The site considered here poses a problem of mixed chemistry: on a largely helical surface, acidic and basic side chains lie among aromatic and aliphatic ones. A binder has to cover the nonpolar parts without leaving buried polar groups unpaired. The target is the REDY-like protein HapK from Actinomycetota, and the binder is a 121-residue nanobody. All structures and binding outcomes below are in silico predictions, not measurements.

Target sequence: MTRVFFFNRLSEGVEGADYERWVREVDYPKARSIPSVRSYEVIRVDGPLRDSGVDYDYIEVVEIEDLDHYRSDLAALPGREEFVTELRSYVGPADAVHGTLIE

Starting nanobody: EVQLVESGGGLVQAGGFLRLSCELRGSTSSGIVSAWFRQAPGKEREFVAGMLFNGSTTEFVKGRFTISRDNAKSTVYLQMSSLKPEDTAIYFCARGFSLLLLARGEGADYWGRGTQVTVSS

Predicted starting complex, target first:
């Protein structure tokens, strides 16, 4: 059980509401159709919990079977280049990590 | 209250050039995705070119038509070159939130009324 986290910032000049509409109408259908993806959620960051200087606008949370299947599915995704280009127009380069739930 | 106003259409000889303009009135939002479409008599409306708000473009009529913008004027352009009689159509601009959807004729929030382009042989 592998989870992937993407930490994103809105691109300059982008309204959050425009990205969120895109997430609902384009991102969710596309991402959730990937065979190895068990769940996909985008979380709006409403603010820091502490005075820590956190500077992300959105967090993508992906639950996947495993990295090998996920990478294979992404490489075979129809329209991947166009999808990634559009995604990057909304959010800038993300920090990303993957990990395993401690049960 | 958002309105799209196309201009720049007209009659032009084959091999010629034309620049269409699409002025956005009522909003200056930089987050709007723009596209051009065309529709010839008796045919379905088809995607011509689109631009993401970060400036990335996608063009159906490669090498001859270029989409560009002037943010100071809230205007998007379609520069058409090497025009052929088959380019004769009404040209429409559109705004939406996804170029992927606009390219399929979906997801348009606003359409212009269209401007006629006629290319004579």
């Amino acid at each position: 059980m592998t989870r992937v986290f993407f930490f994103n910032r809105l691109s300059e000049g982008v309204e959050g509401a425009d990205y969120e509409r895109w997430v609902r109408e384009v991102d969710y259908p596309k991402a959730r159709s990937i065979p190895s993806v068990r769940s996909y959620e985008v979380i709006r960051v409403d603010g820091p919990l502490r005075d820590s200087g956190v500077d992300y606008d959105y967090i993508e949370v992906v639950e996947i079977e495993d990295l090998d299947h996920y990478r294979s599915d992404l490489a075979a995704l129809p329209g991947r280049e166009e999808f990634v280009t559009e995604l990057r127009s909304y959010v800038g380069p993300a920090d990303a990590v993957h990990g395993t739930l401690i049960e | 209250e958002v309105q799209l106003v196309e201009s720049g259409g007209g009659l032009v000889q084959a091999g010629g050039f034309l620049r269409l303009s699409c002025e956005l009135r009522g909003s200056t939002s930089s987050g709007i995705v723009s596209a051009w479409f065309r529709q010839a008599p008796g045919k379905e409306r088809e995607f011509v070119a689109g631009m993401l708000f970060n400036g990335s473009t996608t063009e159906f009529v490669k090498g001859r038509f270029t989409i560009s913008r002037d943010n100071a004027k809230s205007t998007v352009y379609l520069q058409m070159s090497s025009l052929k009689p088959e380019d004769t159509a009404i040209y429409f601009c559109a705004r939406g939130f996804s170029l992927l959807l606009l390219a399929r004729g979906e997801g348009a929030d606003y359409w212009g009324r269209g401007t006629q382009v006629t290319v004579s042989s």

Residues are numbered sequentially along each chain, not by an antibody scheme. Edits are always in the binder, and each variant is made from and compared with the baseline, the best design so far, beginning with the starting nanobody.

## Variant 1

G31Q+F53E is predicted to impair binding. In the baseline, G31 in CDR1 grazes target D18, and F53 in CDR2 rests on target V14. The variant has no reliable pose. Replacing a nonpolar contact with a carboxylate may be costly, but the edits cannot be separated.

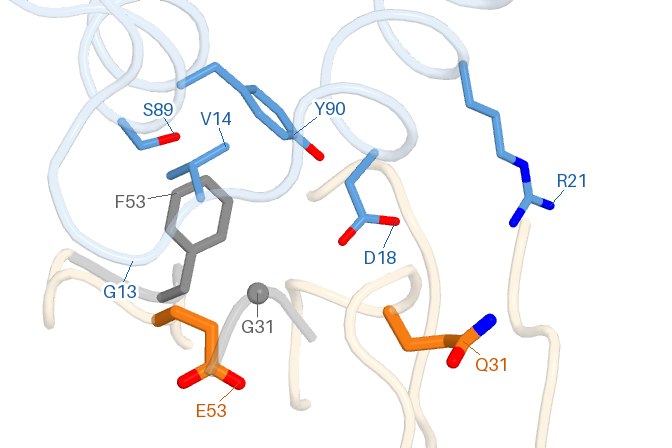
G31Q+F53E overlaid on the baseline pose near target V14 and D18, with old side chains gray, new ones orange and target residues blue. In every panel, a dashed line is a polar contact in that particular model; the text goes by what most predictions agree on, which may be fewer bonds.

## Variant 2

S30W+F97L is disfavored by the calculation. S30 in CDR1 has no stable contact, whereas F97 in CDR3 lies against target R21, W22 and E25 and makes a backbone hydrogen bond to target Y90. The variant cannot be placed with confidence. Leucine may cover this patch less well, although the added tryptophan could also interfere.

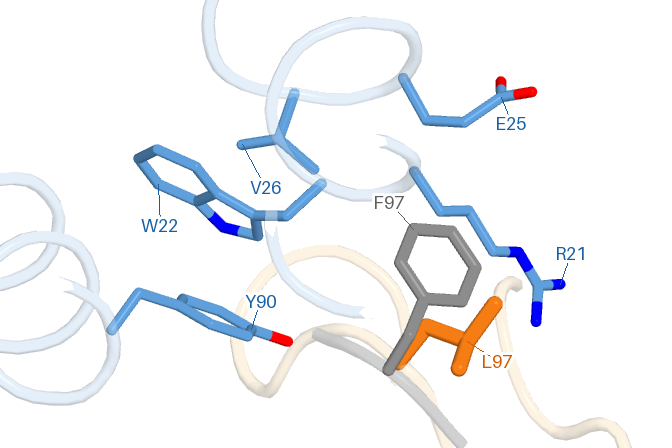
F97L overlaid on the baseline pose beside target R21, W22, E25 and Y90.

## Variant 3

L52K+S56T underperforms in silico, and its pose is uncertain. In the baseline CDR2, L52 covers target T85, E86 and S89, while S56 brushes T85. Lysine could in principle pair with E86, but a charge may be poorly accommodated where leucine fits closely.

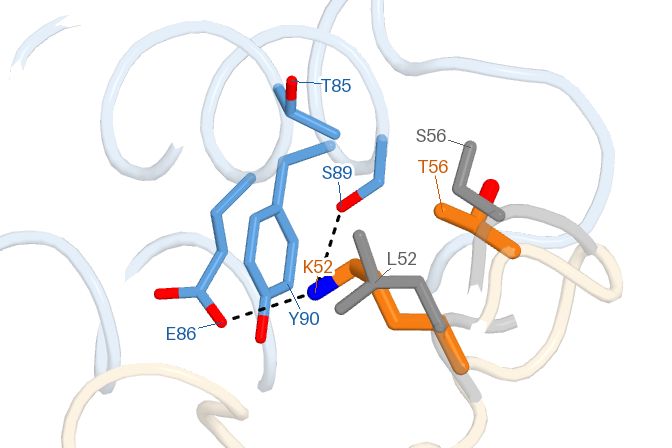
L52K+S56T beside target T85, E86 and S89.

## Variant 4

With F97T alone, computed binding goes down. No dependable pose remains, and here the loss belongs to a single edit. Threonine is short and polar, and probably cannot replace the broad ring surface that meets target W22 and the aliphatic stems of R21 and E25.

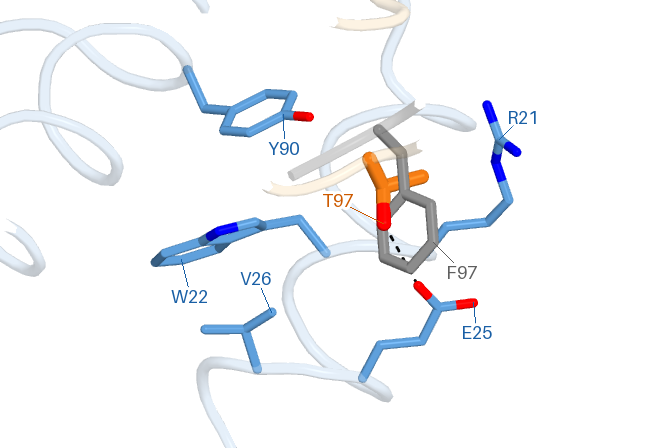
F97T beside target R21, W22 and E25.

## Variant 5

Predicted binding is weaker for S98E+D109A. The edits remove the CDR3 side chains that form a hydrogen bond to target E86 (S98) and a salt bridge to target R21 (D109), and the pose is unresolved. The new glutamate may also be repelled by E86.

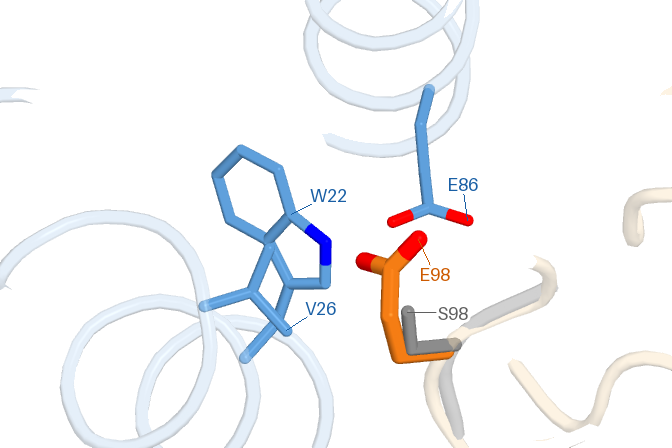
S98E overlaid on the baseline pose near target W22, V26 and E86.

## Variant 6

S56A+F97W is predicted to impair binding, with no trustworthy pose. S56 contributes only a marginal contact with target T85, so suspicion falls on position 97. Tryptophan keeps an aromatic ring there but may be too large for the space beside target W22.

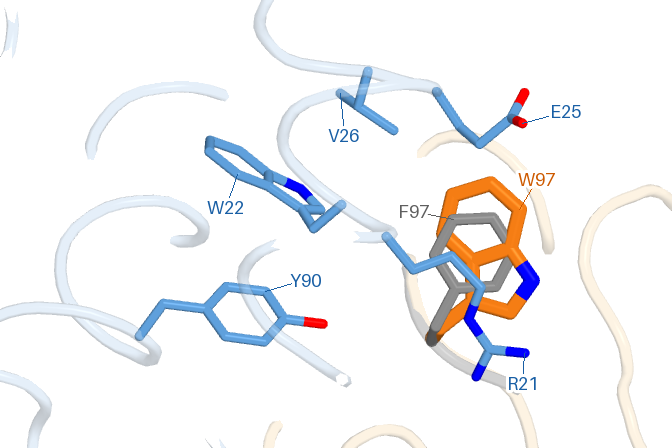
F97W beside target R21, W22 and E25.

## Variant 7

L100A underperforms the baseline in silico. L100 in CDR3 nestles against target E82, F83 and E86, and its backbone hydrogen-bonds to E86. Alanine could keep that backbone bond, yet the variant has no settled pose, which suggests that the nonpolar bulk of the side chain matters.

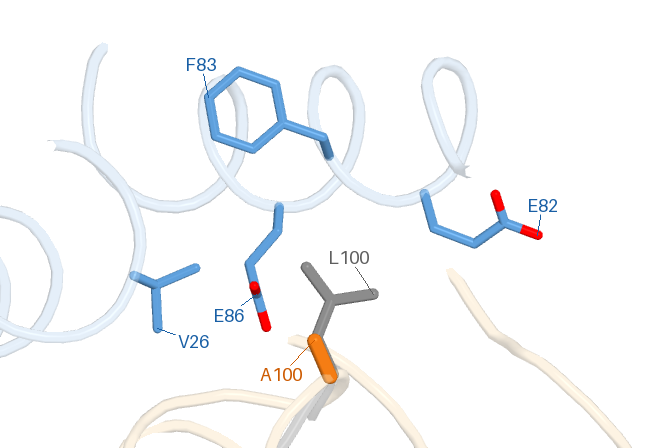
L100A beside target E82, F83 and E86.

## Variant 8

The calculation disfavors S29T+F53Y. In the baseline, S29 in CDR1 skims target D18 and F53 meets target V14. Both edits are conservative, adding a methyl and a hydroxyl, but the pose becomes unreliable. The contacts do not explain why.

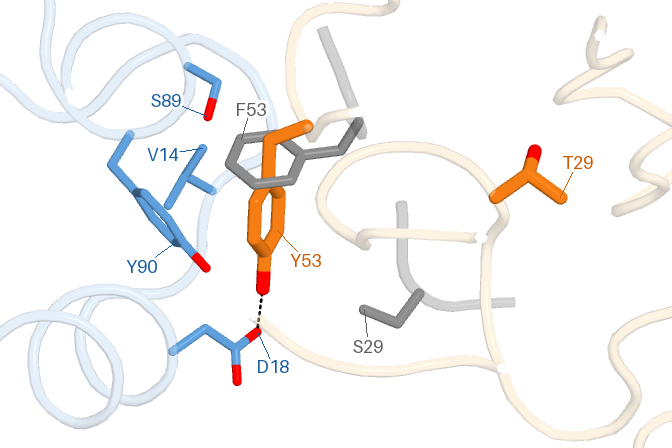
S29T+F53Y near target V14, D18, S89 and Y90.

## Variant 9

Computed binding goes down with V33A+L99Y. V33 in CDR1 has no lasting target contact, and L99 in CDR3 hydrogen-bonds to target E86 through its backbone. The variant cannot be positioned reliably. Since neither side chain has a clear interface role, the effect may be indirect, through loop shape.

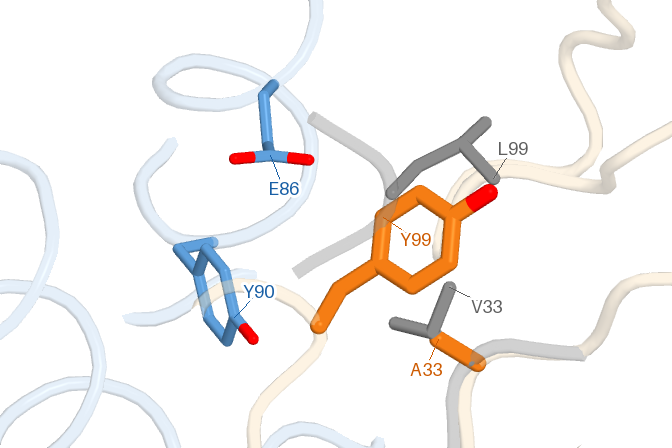
V33A+L99Y overlaid on the baseline pose near target E86 and Y90.

## Variant 10

F53P+D109Y is predicted to improve binding by a large margin. Where F53 met target V14, P53 sits against target S89 and Y90. Y109 gives up the salt bridge with target R21 and hydrogen-bonds to target D18 instead. Proline offers a compact nonpolar ring and may stiffen CDR2, while tyrosine can reach a carboxylate with its hydroxyl. Neither edit can be credited alone, and both enter the new baseline.

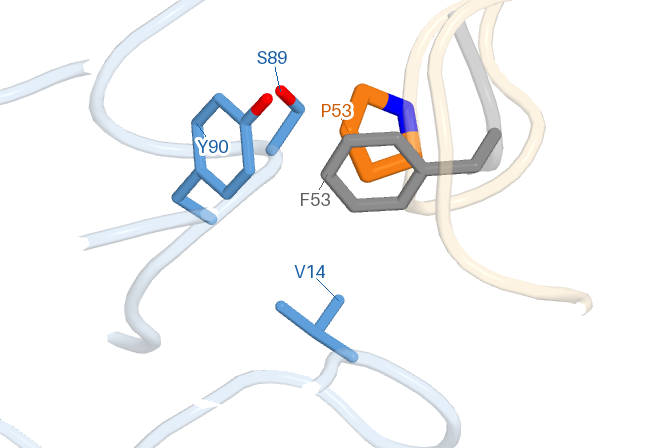
F53P beside target V14, S89 and Y90.

## Variant 11

Predicted binding is much weaker with L100R. In the current baseline, L100 touches target E86 and keeps its backbone hydrogen bond to it; with arginine, no credible pose emerges. The nearby glutamates might seem to invite a positive charge, but the position appears to suit a more compact, nonpolar side chain.

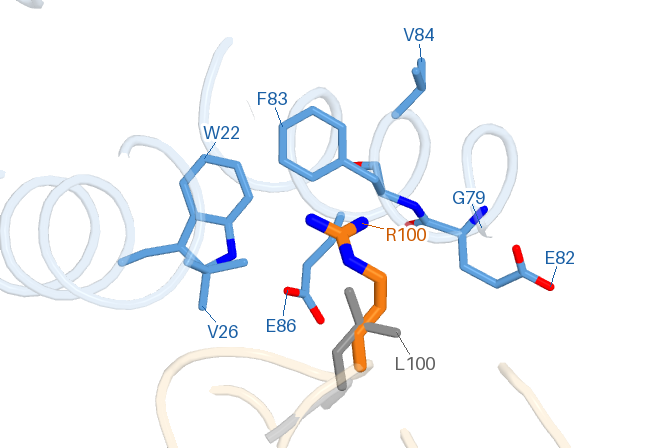
L100R overlaid on the baseline pose among target V26, E82, F83 and E86.

## Variant 12

S29R+L100I outperforms the baseline in silico. R29 turns a glancing contact with target D18 into a salt bridge. I100 retains the contact and backbone hydrogen bond with target E86 and also reaches E82, while binder L52 loses its contact with E86. Charge pairing, a better fit of the branched side chain, or both may be responsible. Both edits are carried forward.

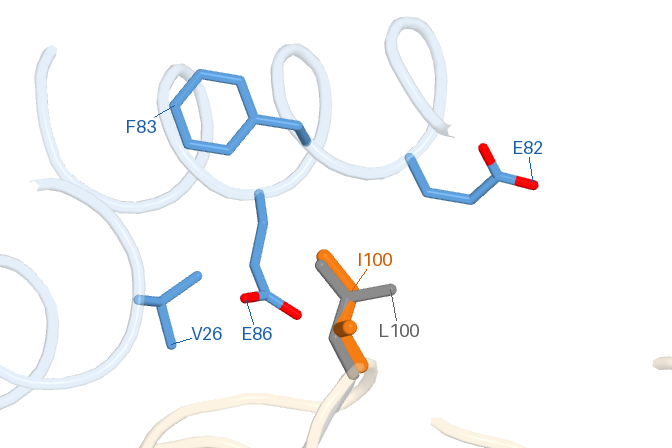
L100I beside target E82, F83 and E86.

## Variant 13

N54G+L101Y is strongly disfavored by the calculation. N54 in CDR2 lies against target S89 and shares a backbone-to-backbone hydrogen bond with it; G54 keeps only a faint contact. In CDR3, Y101 preserves the leucine's contact with target V26 and adds a hydrogen bond to the backbone of target E25. Elsewhere, binder F97 gains contact with V26, and Y109 meets target R21 but loses its hydrogen bond to D18. The new contacts apparently fail to offset the lost ones.

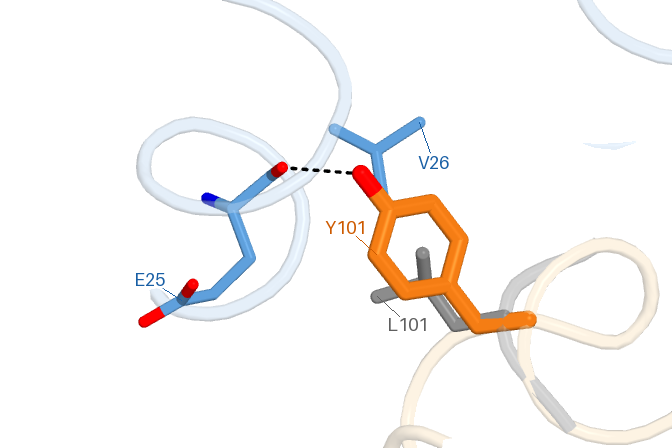
L101Y beside target E25 and V26.

## Variant 14

Computed binding goes down sharply with P53A+S98G. A53 still meets target Y90 but not S89, and G98 trades the hydrogen bond to target E86 for slight contacts with W22, E86 and Y90. Binder L52 regains E86, but N54 loses its backbone bond to S89, and I100 loses both its bond and its packing with E86. These smaller, more flexible residues may loosen both loops.

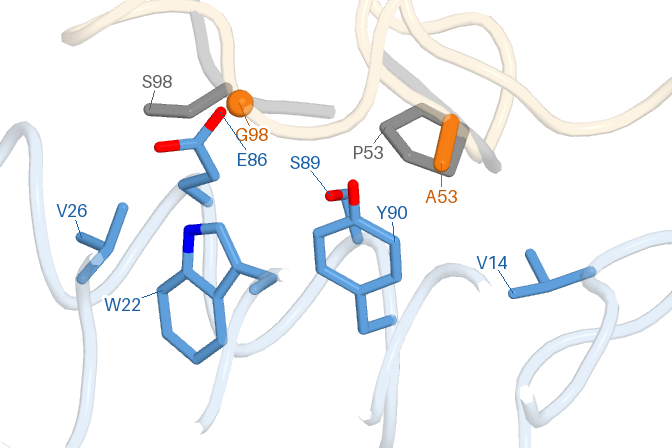
P53A+S98G near target W22, E86, S89 and Y90.

## Variant 15

L52D+F97Y is predicted to impair binding severely, and its pose is undetermined. Aspartate puts a charge where L52 covers target T85 and S89, close to acidic E86. Tyrosine adds a hydroxyl to the ring that meets target R21, W22 and E25. Either could be disruptive.

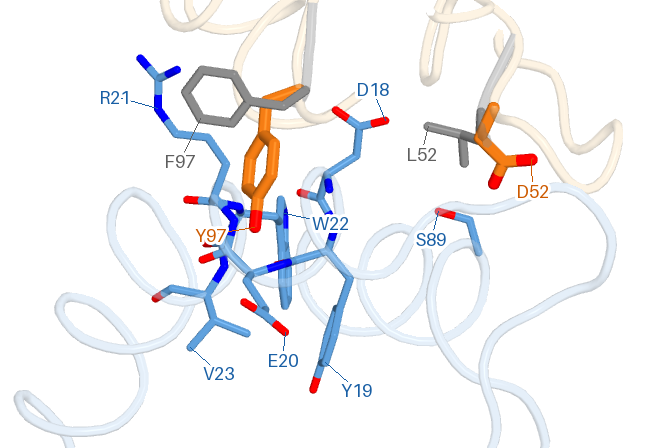
L52D+F97Y overlaid on the baseline pose near target R21, W22 and S89.

## Variant 16

Predicted binding is stronger with R29H. The salt bridge to target D18 gives way to a hydrogen bond and close packing with the same residue, and binder Y109 now also lies against D18. A compact polar ring may fit here better than a long, flexible arginine. This single edit joins the baseline.

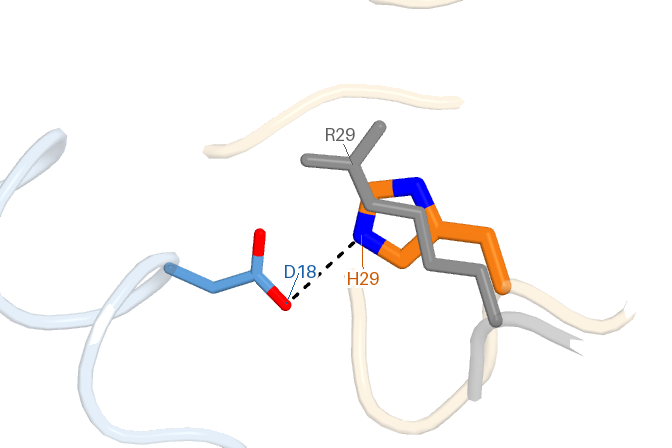
R29H beside target D18.

## Variant 17

A103R+E106R leaves computed binding essentially unchanged. Neither CDR3 position has a persistent contact in the baseline. R103 only grazes target E82, and R106 stays unengaged, so the added positive charge seems to find no firm partner. The edits are not retained.

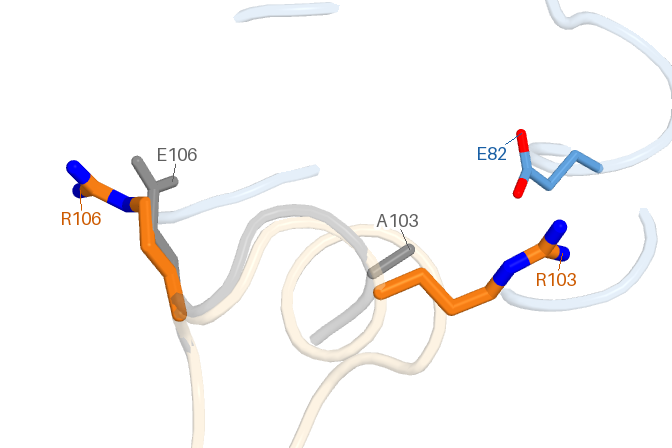
A103R+E106R near target E82.

## The final design

The best design is variant 16, which carries S29H+F53P+L100I+D109Y relative to the start. Its predicted binding is far stronger than that of the starting nanobody, and its interface is modelled with confidence.

Final sequence: EVQLVESGGGLVQAGGFLRLSCELRGSTHSGIVSAWFRQAPGKEREFVAGMLPNGSTTEFVKGRFTISRDNAKSTVYLQMSSLKPEDTAIYFCARGFSLILLARGEGAYYWGRGTQVTVSS

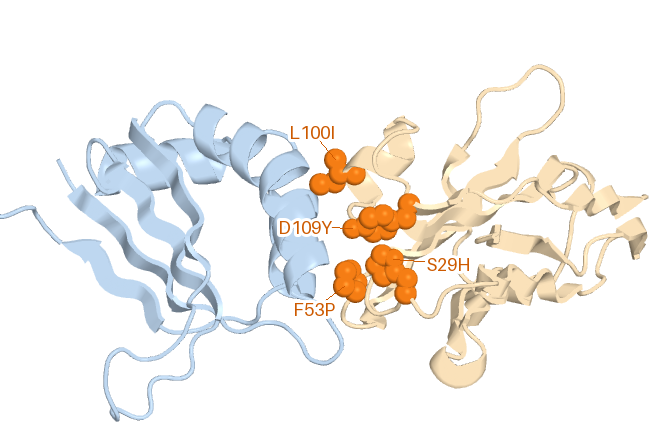
The final complex, with the target pale blue, the binder pale orange and side chains that differ from the start as orange spheres.

## What this target wants from a binder

The predictions favor a CDR3 that brings nonpolar side chains to the helices while pairing with target E86. Phenylalanine at binder position 97 covers target R21, W22 and E25; every variant replacing it fares worse, though only threonine is tested alone. Position 100 favors a medium-sized aliphatic residue near target E82 and E86, with isoleucine in the best design and both alanine and arginine disfavored. S98 and the backbones of L99 and I100 hydrogen-bond to E86, and L101 covers target V26.

In CDR2, the favored arrangement is leucine at 52, compact proline at 53 and asparagine at 54, together covering target T85, S89 and Y90. At target D18, the predictions favor rings that can both hydrogen-bond and pack, namely binder H29 and Y109, with I32 alongside. The evidence for P53, I100 and Y109 comes from paired edits.

The calculations argue against shrinking the central CDR3 side chains and against adding charge at 52, 98 or 100 or glycine at 54 or 98, although most of these edits are also tested only in pairs. The site's acidity is a poor guide by itself: extra arginines at 103 and 106 bring no predicted gain, and a close-fitting histidine at 29 is favored over a salt bridge.